# Designing an antibody Fv against acyl carrier protein

The target is a bacterial acyl carrier protein, a small protein that holds growing fatty acid chains.

Target sequence: MFEEVKAILAKQLRRDPESITLESDIKKDLGADSLDILQLLMRVEDDYGIVIPDQELAGFRTVADVVNFLDKQKQ

The binder is an antibody Fv with heavy (HC) and light (LC) chains, each numbered sequentially.

Starting design: VH: QVQLVQSGAEVKKPGSSVKVSCKASGGSSSSSPIGWVRQAPGQGLEWMGVIFPSLGATDYPQRFQGRVTITADESTATAYMELRSLRSDDTAVYYCARGGQSRITRMSYAYWGQGTLVTVSS VL: DIQMTQSPSSLSASVGDRVTITCRASDMISSALNWYQHKPGEAPKLLIYSASNLQTGVPSRFSGSGSGTDFTLTINNLQPEDFATYYCQQAYLILTSFGGGTKVEIK

In silico complex, binder last:
């Protein structure tokens, strides 16, 4: 899932994909706001046919947090 | 059934502001986003922005940045669109619209207000 | 930002005709494309969401197709109530946008 999330974030935030790591802080390091996170989740929900509850948003600080959540949904 | 009821028509002078309300009724409050779309005479539909009430987050096209503010009051199920520094070419019918509950319908406006005519003339 | 280009800007047709309207996105939007009908004095009405899904209450003579950048709205067996302006909308981004519209007029 990391490569998929990275590609979405890079395009959306106009960043070099190679600058994005699992440890990247979505807000602090990547400069994303609440709508950027929602936009990411909309793309992910579409690709995987899932609904991410709003309460999960508070737990998404790093790229790894999103990737780990998504990897659990695939199990 | 969800209904969106907008405030009444307004006549404004150039340089002033207008604030249009949009109240959801006949259903339940919804976390789906509320968008605003206008149509000036002889023009197409023009998207003005959106609010996600549960996040308190808004987004606007660049041409409206700085002139439009969209807000929502969840306790009254009402959204507001304020357009400032009005010009004669802001004369239009202003609509609020609401998407569906699912991820794929969130930005698909299934519910519309009746429209509010705002006329800007000197 | 994603621009939506509709063609034609207008067309004339007779009751019973099949009409086709196209919409092109300036960038890939997958299937996140909606179609609306708009008549003077009325609010716009959602016809098709996600390129091909018929909104509840919309007659089956309306259909949508396409993905990526090229999309089509088809109206089979055109009825008197179908004379209206039709708009596409990309719903791929939160920063959504509408096409310029296609006016369908009675011949």
């Amino acid at each position: 899932m990391f490569e998929e999330v990275k590609a979405i974030l890079a395009k959306q935030l106009r960043r070099d994909p190679e600058s994005i790591t699992l440890e990247s802080d979505i807000k602090k390091d990547l400069g994303a706001d609440s709508l950027d996170i929602l936009q990411l989740l909309m793309r992910v929900e579409d690709d995987y046919g899932i609904v991410i509850p709003d309460q999960e948003l508070a737990g998404f600080r790093t790229v790894a947090d999103v990737v780990n959540f998504l990897d659990k949904q695939k199990q | 059934q969800v209904q969106l009821v907008q405030s009444g028509a307004e006549v404004k002078k150039p340089g002033s502001s207008v604030k249009v309300s949009c109240k959801a009724s006949g259903g339940s409050s919804s976390s789906s986003p509320i968008g605003w779309v206008r149509q000036a005479p002889g023009q197409g539909l023009e998207w003005m922005g959106v609010i996600f009430p549960s996040l308190g987050a808004t987004d606007y096209p660049q041409r409206f940045q700085g002139r439009v503010t969209i807000t929502a009051d969840e306790s009254t199920a009402t959204a507001y669109m304020e357009l400032r520094s009005l010009r004669s070419d802001d004369t239009a019918v202003y609509y609020c619209a609401r998407g569906g509950q699912s991820r794929i319908t969130r930005m698909s406006y299934a519910y519309w207000g009746q429209g509010t005519l705002v006329t800007v003339s000197s | 930002d994603i621009q939506m280009t509709q063609s034609p800007s207008s067309l004339s047709a007779s009751v019973g005709d099949r009409v086709t309207i196209t919409c092109r996105a300036s960038d890939m939007i997958s299937s996140a494309l909606n179609w609306y009908q708009h008549k003077p004095g009325e609010a716009p009405k959602l016809l098709i969401y996600s390129a091909s899904n018929l909104q509840t209450g919309v007659p089956s003579r309306f259909s949508g197709s396409g993905s990526g950048t090229d999309f089509t709205l088809t109206i089979n067996n055109l009825q008197p109530e179908d004379f209206a302006t039709y708009y596409c909308q990309q719903a791929y981004l939160i920063l959504t946008s509408f096409g310029g519209g296609t006016k369908v007029e009675i011949k």

The site is mostly helical. Target Leu35, Leu38, Leu41 and Met42 form a hydrophobic patch, with polar Gln39, basic Lys11 and Arg43, and acidic Glu45, Asp46, Asp47 and Asp54 nearby. All structures and binding effects here are model predictions, not experimental findings.

## Step 1: HC T58M and LC L93Y/I94N

Problem: HC Thr58 in CDR-H2 grazes target Leu35. In CDR-L3, LC Leu93 rests on target Gln39, while LC Ile94 packs against target Leu35, Leu38, Gln39 and Met42 and hydrogen-bonds to Gln39 through its backbone. What is the predicted effect of these mutations on binding?

Solution: Negative, so the starting design stays. The variant has no reliable pose. Putting polar asparagine on the hydrophobic patch is a plausible cause, but no mutation is tested alone.

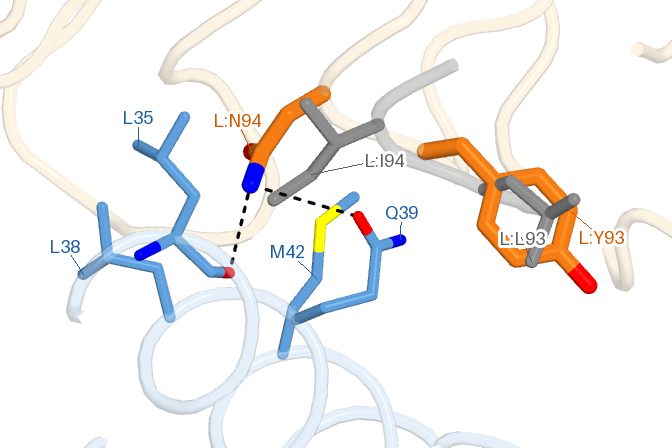
LC I94N and L93Y near target Leu35, Leu38, Gln39 and Met42, with old side chains gray, new ones orange and target residues blue. These views use one predicted model apiece and draw its polar contacts as dashes; only those that persist from model to model count as bonds in the text.

## Step 2: HC L55G/D59S and LC Y92N

Problem: In CDR-H2, HC Leu55 brushes target Leu38 and HC Asp59 lies against target Leu35. LC Tyr92 in CDR-L3 packs against target Arg43. What would you expect these mutations to do to binding strength?

Solution: Probably weaken it greatly, and they are dropped. The model cannot place the variant with confidence. Every replacement is smaller, so lost packing may be responsible.

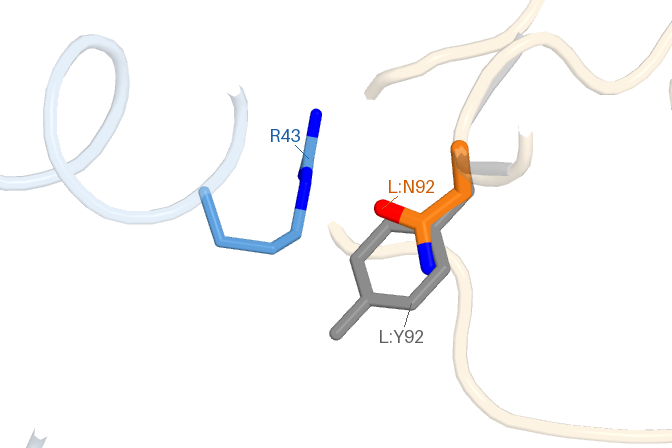
LC Y92N beside target Arg43, with the variant laid onto the earlier pose.

## Step 3: HC I104M

Problem: HC Ile104 in CDR-H3 only just reaches target Asp46. Is the I104M variant predicted to be the better binder?

Solution: No, it is predicted to be comparable, and isoleucine stays. Methionine makes the same marginal contact. One hydrophobic side chain presumably offers a carboxylate as little as another.

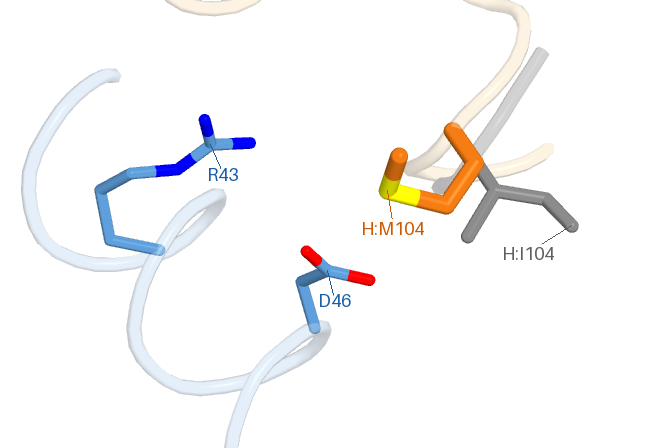
HC I104M near target Arg43 and Asp46.

## Step 4: HC G56D/I104K/Y109F

Problem: HC Gly56 in CDR-H2 and HC Tyr109 in CDR-H3 have no steady target contact, and HC Ile104 grazes target Asp46. Are these mutations likely to hurt the interaction?

Solution: No, they are predicted to help, and this becomes the best design so far. HC Asp56 and Phe109 stay off the target, while HC Lys104 lightly touches target Glu45 and Asp46. Next door, HC Arg103 gains packing on target Leu38, Leu41 and Met42. A positive charge may suit this acidic edge, though the gain cannot be assigned to one mutation.

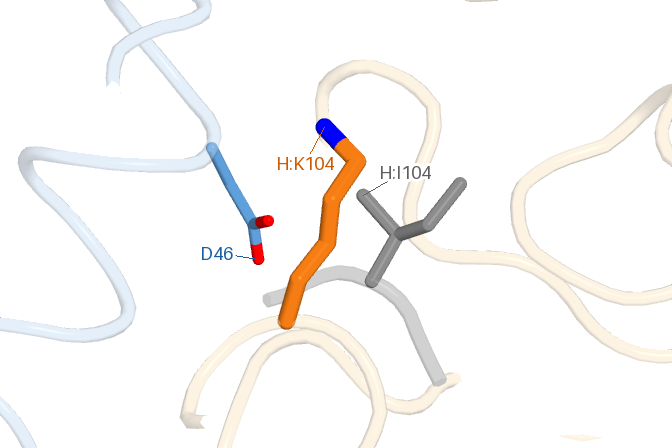
HC I104K beside target Asp46.

## Step 5: HC F52Y/L55F/R103K

Problem: In CDR-H2, HC Phe52 packs against target Leu35 and Leu38, and HC Leu55 now meets target Ser34. HC Arg103 lies along target Leu38, Leu41, Met42 and Glu45, forms salt bridges with Glu45 and Asp54, and hydrogen-bonds to the Ile52 backbone. With these mutations, does the binder become less sticky?

Solution: Yes, it is predicted to be far less sticky, so they are discarded. No dependable pose emerges. Lysine keeps the charge but lacks arginine's broad hydrogen-bonding group, and the larger CDR-H2 side chains may fit poorly. Either could contribute.

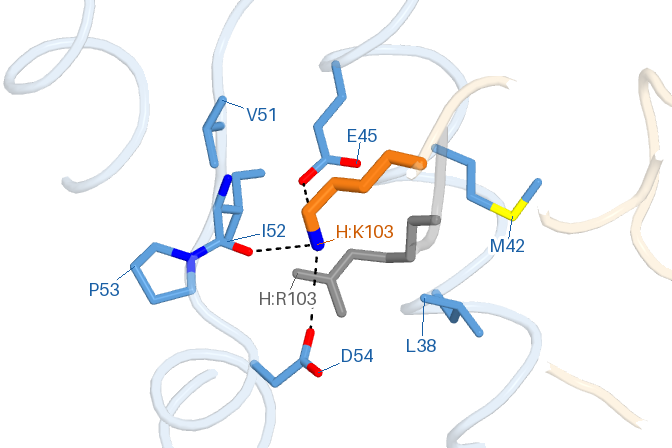
HC R103K among target residues including Leu38, Met42, Glu45, Ile52 and Asp54.

## Step 6: LC D27Y

Problem: LC Asp27 in CDR-L1 forms a salt bridge with target Lys11. What is the predicted effect of D27Y on binding?

Solution: Negative, and aspartate stays. Tyrosine packs against target Lys11 but cannot pair with its charge, and LC Tyr92 loses its packing on target Asp46 and Asp47. The salt bridge appears to be worth more than the ring contact.

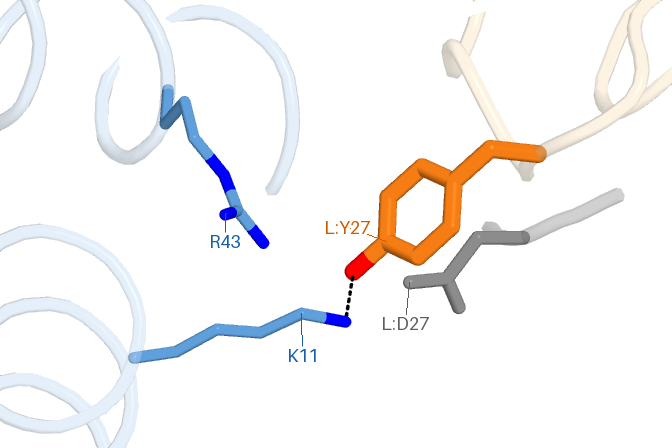
LC D27Y near target Lys11 and Arg43.

## Step 7: HC S32K

Problem: HC Ser32 in CDR-H1 makes no lasting contact with the target. What would you expect S32K to do to binding strength, if anything?

Solution: Probably strengthen it, and S32K joins the best design so far. The lysine has no steady contact either, so contacts do not explain the gain. Long-range attraction to the acidic target is one possibility.

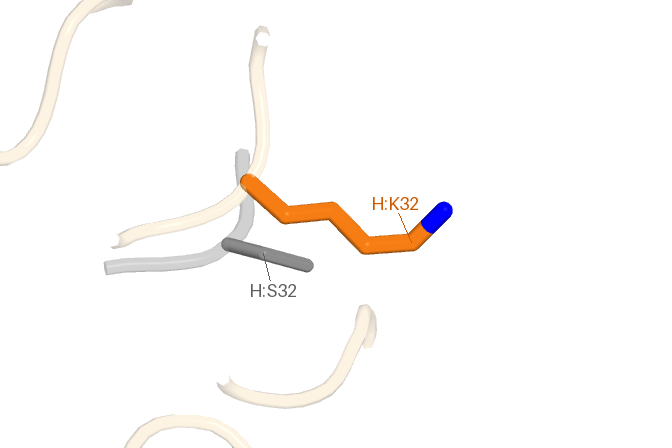
HC S32K, with no target residue close enough to be drawn.

## Step 8: HC L55Y/D59I and LC Y92S

Problem: HC Leu55 packs against target Leu38, and HC Asp59 skims target Leu35. LC Tyr92 lies across target Arg43, Asp46 and Asp47, hydrogen-bonding to Asp47 and, through its backbone, to Gln39. Is this variant predicted to be the better binder?

Solution: No, it is predicted to be far worse and is set aside. Its pose is uncertain. Serine cannot span the surface that tyrosine covers, which may matter, but as in step 2, HC positions 55 and 59 change too.

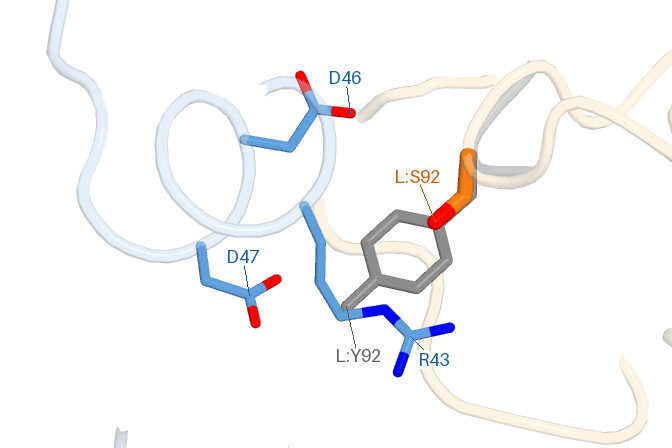
LC Y92S near target Arg43, Asp46 and Asp47, with the variant laid onto the earlier pose.

## Step 9: HC S31I/A57S and LC A91Q

Problem: HC Ser31 in CDR-H1 has no steady contact, HC Ala57 in CDR-H2 sits against target Leu35, and LC Ala91 in CDR-L3 grazes target Met42 and Asp46. Are these mutations likely to hurt the interaction?

Solution: Yes, they likely hurt it badly, and none is kept. HC Ile31 stays off the target, HC Ser57 still meets target Leu35, and LC Gln91 brushes only target Met42. Target Leu38 loses HC Leu55 and gains HC Arg106. Polar groups beside the hydrophobic patch may be costly, but these modest changes do not clearly explain so large a drop.

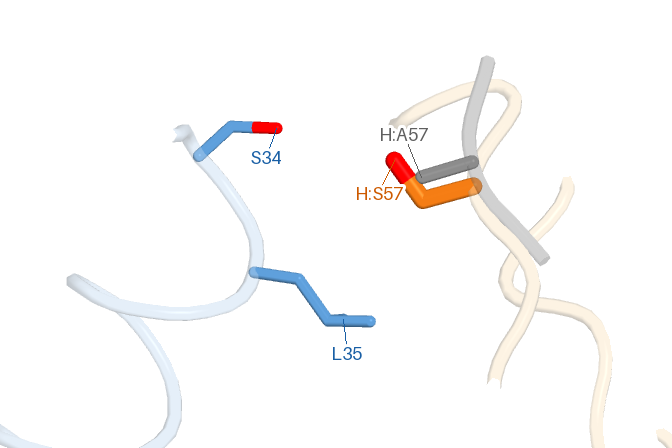
HC A57S beside target Ser34 and Leu35.

## Step 10: HC D59F

Problem: HC Asp59 barely reaches target Leu35. With D59F, does the binder become less sticky?

Solution: Yes, far less sticky in the prediction, so aspartate remains. Phenylalanine packs against target Leu35 and Leu38, but the pose shifts. HC Ser54 hydrogen-bonds to target Asp54, and HC Leu55 moves onto target Asp54 and Leu57. Meanwhile, HC Phe52 loses target Leu35, and HC Arg103 loses target Leu38 and Leu41. The new ring seems to win its contacts by displacing better ones.

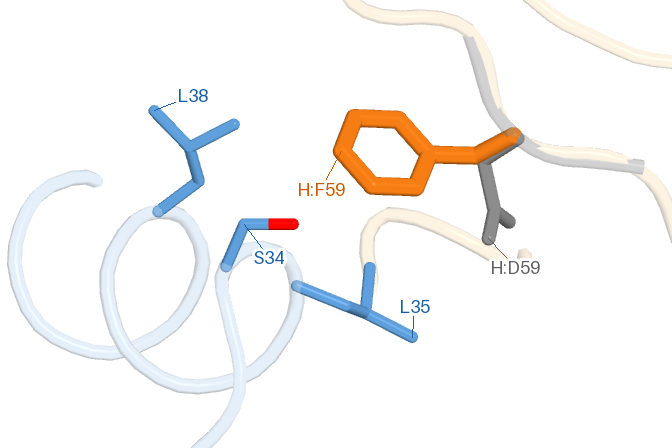
HC D59F near target Ser34, Leu35 and Leu38, with the old binder laid onto the new pose.

## Step 11: HC R103Y

Problem: HC Arg103 packs on the hydrophobic patch while bonding to target Glu45, Asp54 and the Ile52 backbone. What is the predicted effect of R103Y on binding?

Solution: Negative, and arginine stays. Tyrosine packs against target Leu38, Leu41, Met42 and Ile52 but makes none of those polar bonds. HC Arg106 picks up a salt bridge to target Asp54. However, the light chain loses its Asp27 salt bridge to target Lys11, its Ser30 packing on target Asp46 and its Tyr92 backbone bond to target Gln39. Packing alone appears insufficient at HC 103.

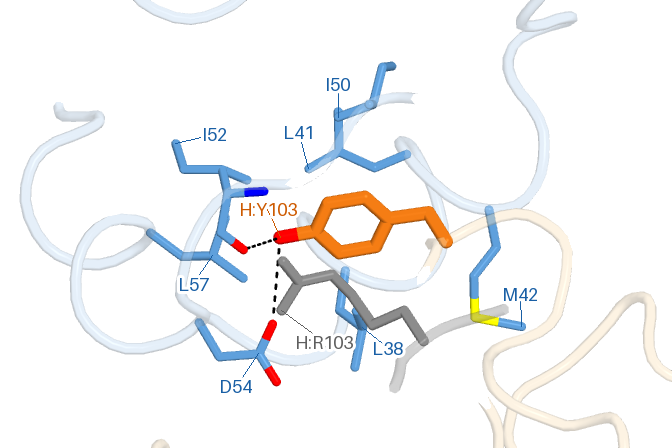
HC R103Y among target residues including Leu38, Leu41, Met42, Ile52 and Asp54.

## Step 12: HC A57L

Problem: The methyl group of HC Ala57 rests on target Leu35. What would you expect A57L to do to binding strength?

Solution: Probably weaken it, so alanine is retained. Leucine touches target Ser34 as well as Leu35, yet the added contact brings no benefit. Together with step 9, this hints that the position suits a side chain that is both small and nonpolar.

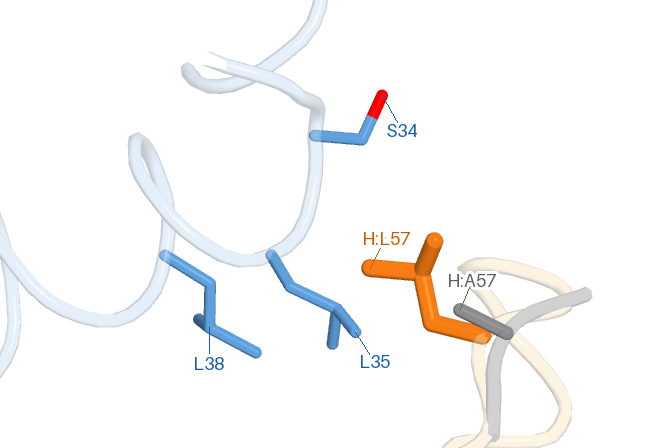
HC A57L near target Ser34, Leu35 and Leu38, with the old binder laid onto the new pose.

## Step 13: LC S30K

Problem: LC Ser30 in CDR-L1 packs against target Asp46 and hydrogen-bonds to target Asp47. Is the S30K variant predicted to be the better binder?

Solution: No, it is predicted to be far worse, and serine stays. Lysine packs against both aspartates and forms a salt bridge with target Asp47, while HC Arg106 gains target Leu38. However, LC Tyr92 loses its packing on target Asp47. The long side chain may crowd the tyrosine, outweighing the favorable charge.

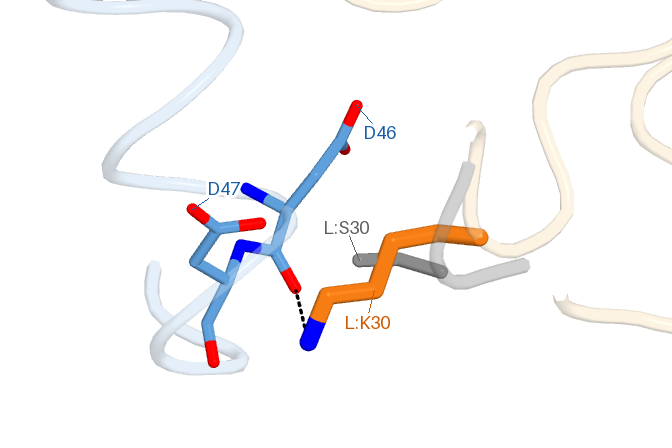
LC S30K beside target Asp46 and Asp47.

## Step 14: LC L93T

Problem: LC Leu93 packs against target Gln39. Is L93T likely to hurt the interaction?

Solution: Yes, it likely hurts it greatly and is not kept. Threonine still touches target Gln39, but HC Arg103 loses its packing on target Leu41, its salt bridge to Glu45 and its bond to the Ile52 backbone. HC Arg106 gains target Leu38 and Asp54. A shorter, beta-branched residue may reshape CDR-L3 and unsettle the neighboring CDR-H3.

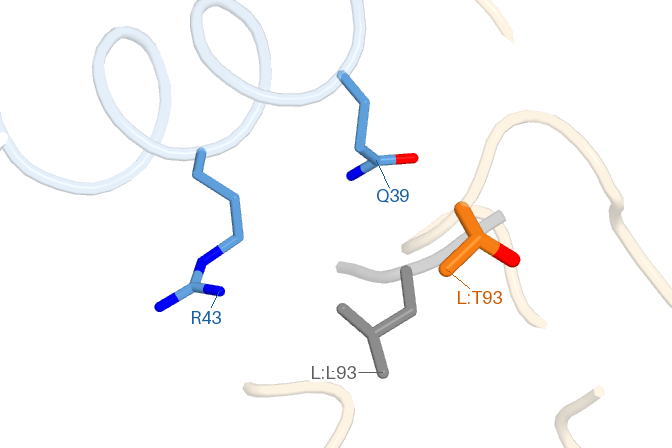
LC L93T near target Gln39 and Arg43.

## Step 15: HC R103L and LC A91W/L93G

Problem: HC Arg103 links the hydrophobic patch to target Glu45, Ile52 and Asp54. LC Ala91 grazes target Met42 and Asp46, and LC Leu93 rests on target Gln39. With these mutations, does the binder become less sticky?

Solution: Yes, it is predicted to be far less sticky, and they are dropped. The model finds no convincing pose. Leucine cannot form salt bridges, tryptophan adds bulk and glycine removes packing, so any of them could be responsible.

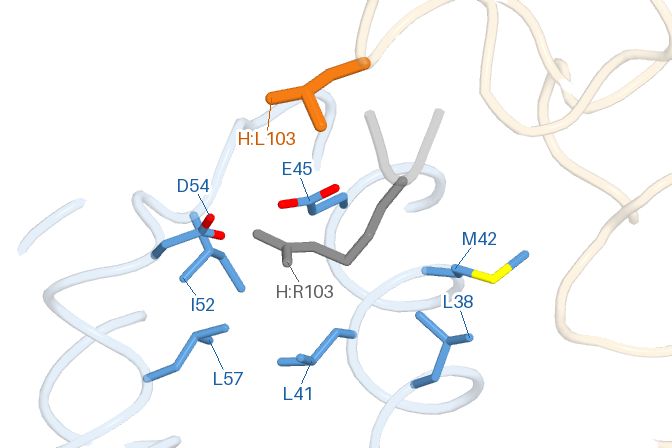
HC R103L among target residues including Leu38, Met42, Glu45 and Asp54, with the variant laid onto the earlier pose.

## The resulting design

The best design overall comes from step 7 and carries HC S32K/G56D/I104K/Y109F. It is predicted to bind far better than the start, with moderate confidence in the modelled interface.

Final design: VH: QVQLVQSGAEVKKPGSSVKVSCKASGGSSSSKPIGWVRQAPGQGLEWMGVIFPSLDATDYPQRFQGRVTITADESTATAYMELRSLRSDDTAVYYCARGGQSRKTRMSFAYWGQGTLVTVSS VL: DIQMTQSPSSLSASVGDRVTITCRASDMISSALNWYQHKPGEAPKLLIYSASNLQTGVPSRFSGSGSGTDFTLTINNLQPEDFATYYCQQAYLILTSFGGGTKVEIK

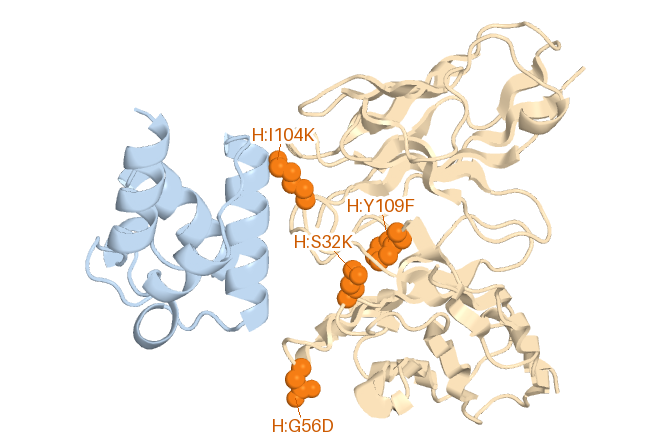
The whole final complex, with the target pale blue, the binder pale orange and side chains that differ from the start as orange spheres.

## What this target wants from a binder

The predictions favor nonpolar cover for the hydrophobic patch around target Leu35 and Leu38, supplied by HC Phe52, Leu55, a small Ala57 and LC Ile94. They favor arginine at HC 103, which combines packing with bonds to target Glu45, Asp54 and the Ile52 backbone. On the light chain, they favor acidic Asp27 opposite target Lys11, small polar Ser30 and aromatic Tyr92 at target Asp46 and Asp47, and Leu93 on target Gln39. Support for HC Phe52 and Leu55 and for LC Tyr92 and Ile94 rests on contacts and combined mutations only.

Lysine is favored at the periphery, at HC 32 and possibly at HC 104, where it hydrogen-bonds to the target Glu45 backbone in the final model. The predictions argue against extra bulk at HC 57, HC 59 or LC 30, against shortening LC Leu93, and against trading the charge of HC Arg103 or LC Asp27 for a ring. A new contact, even a salt bridge, can be a poor bargain when it disturbs those already in place.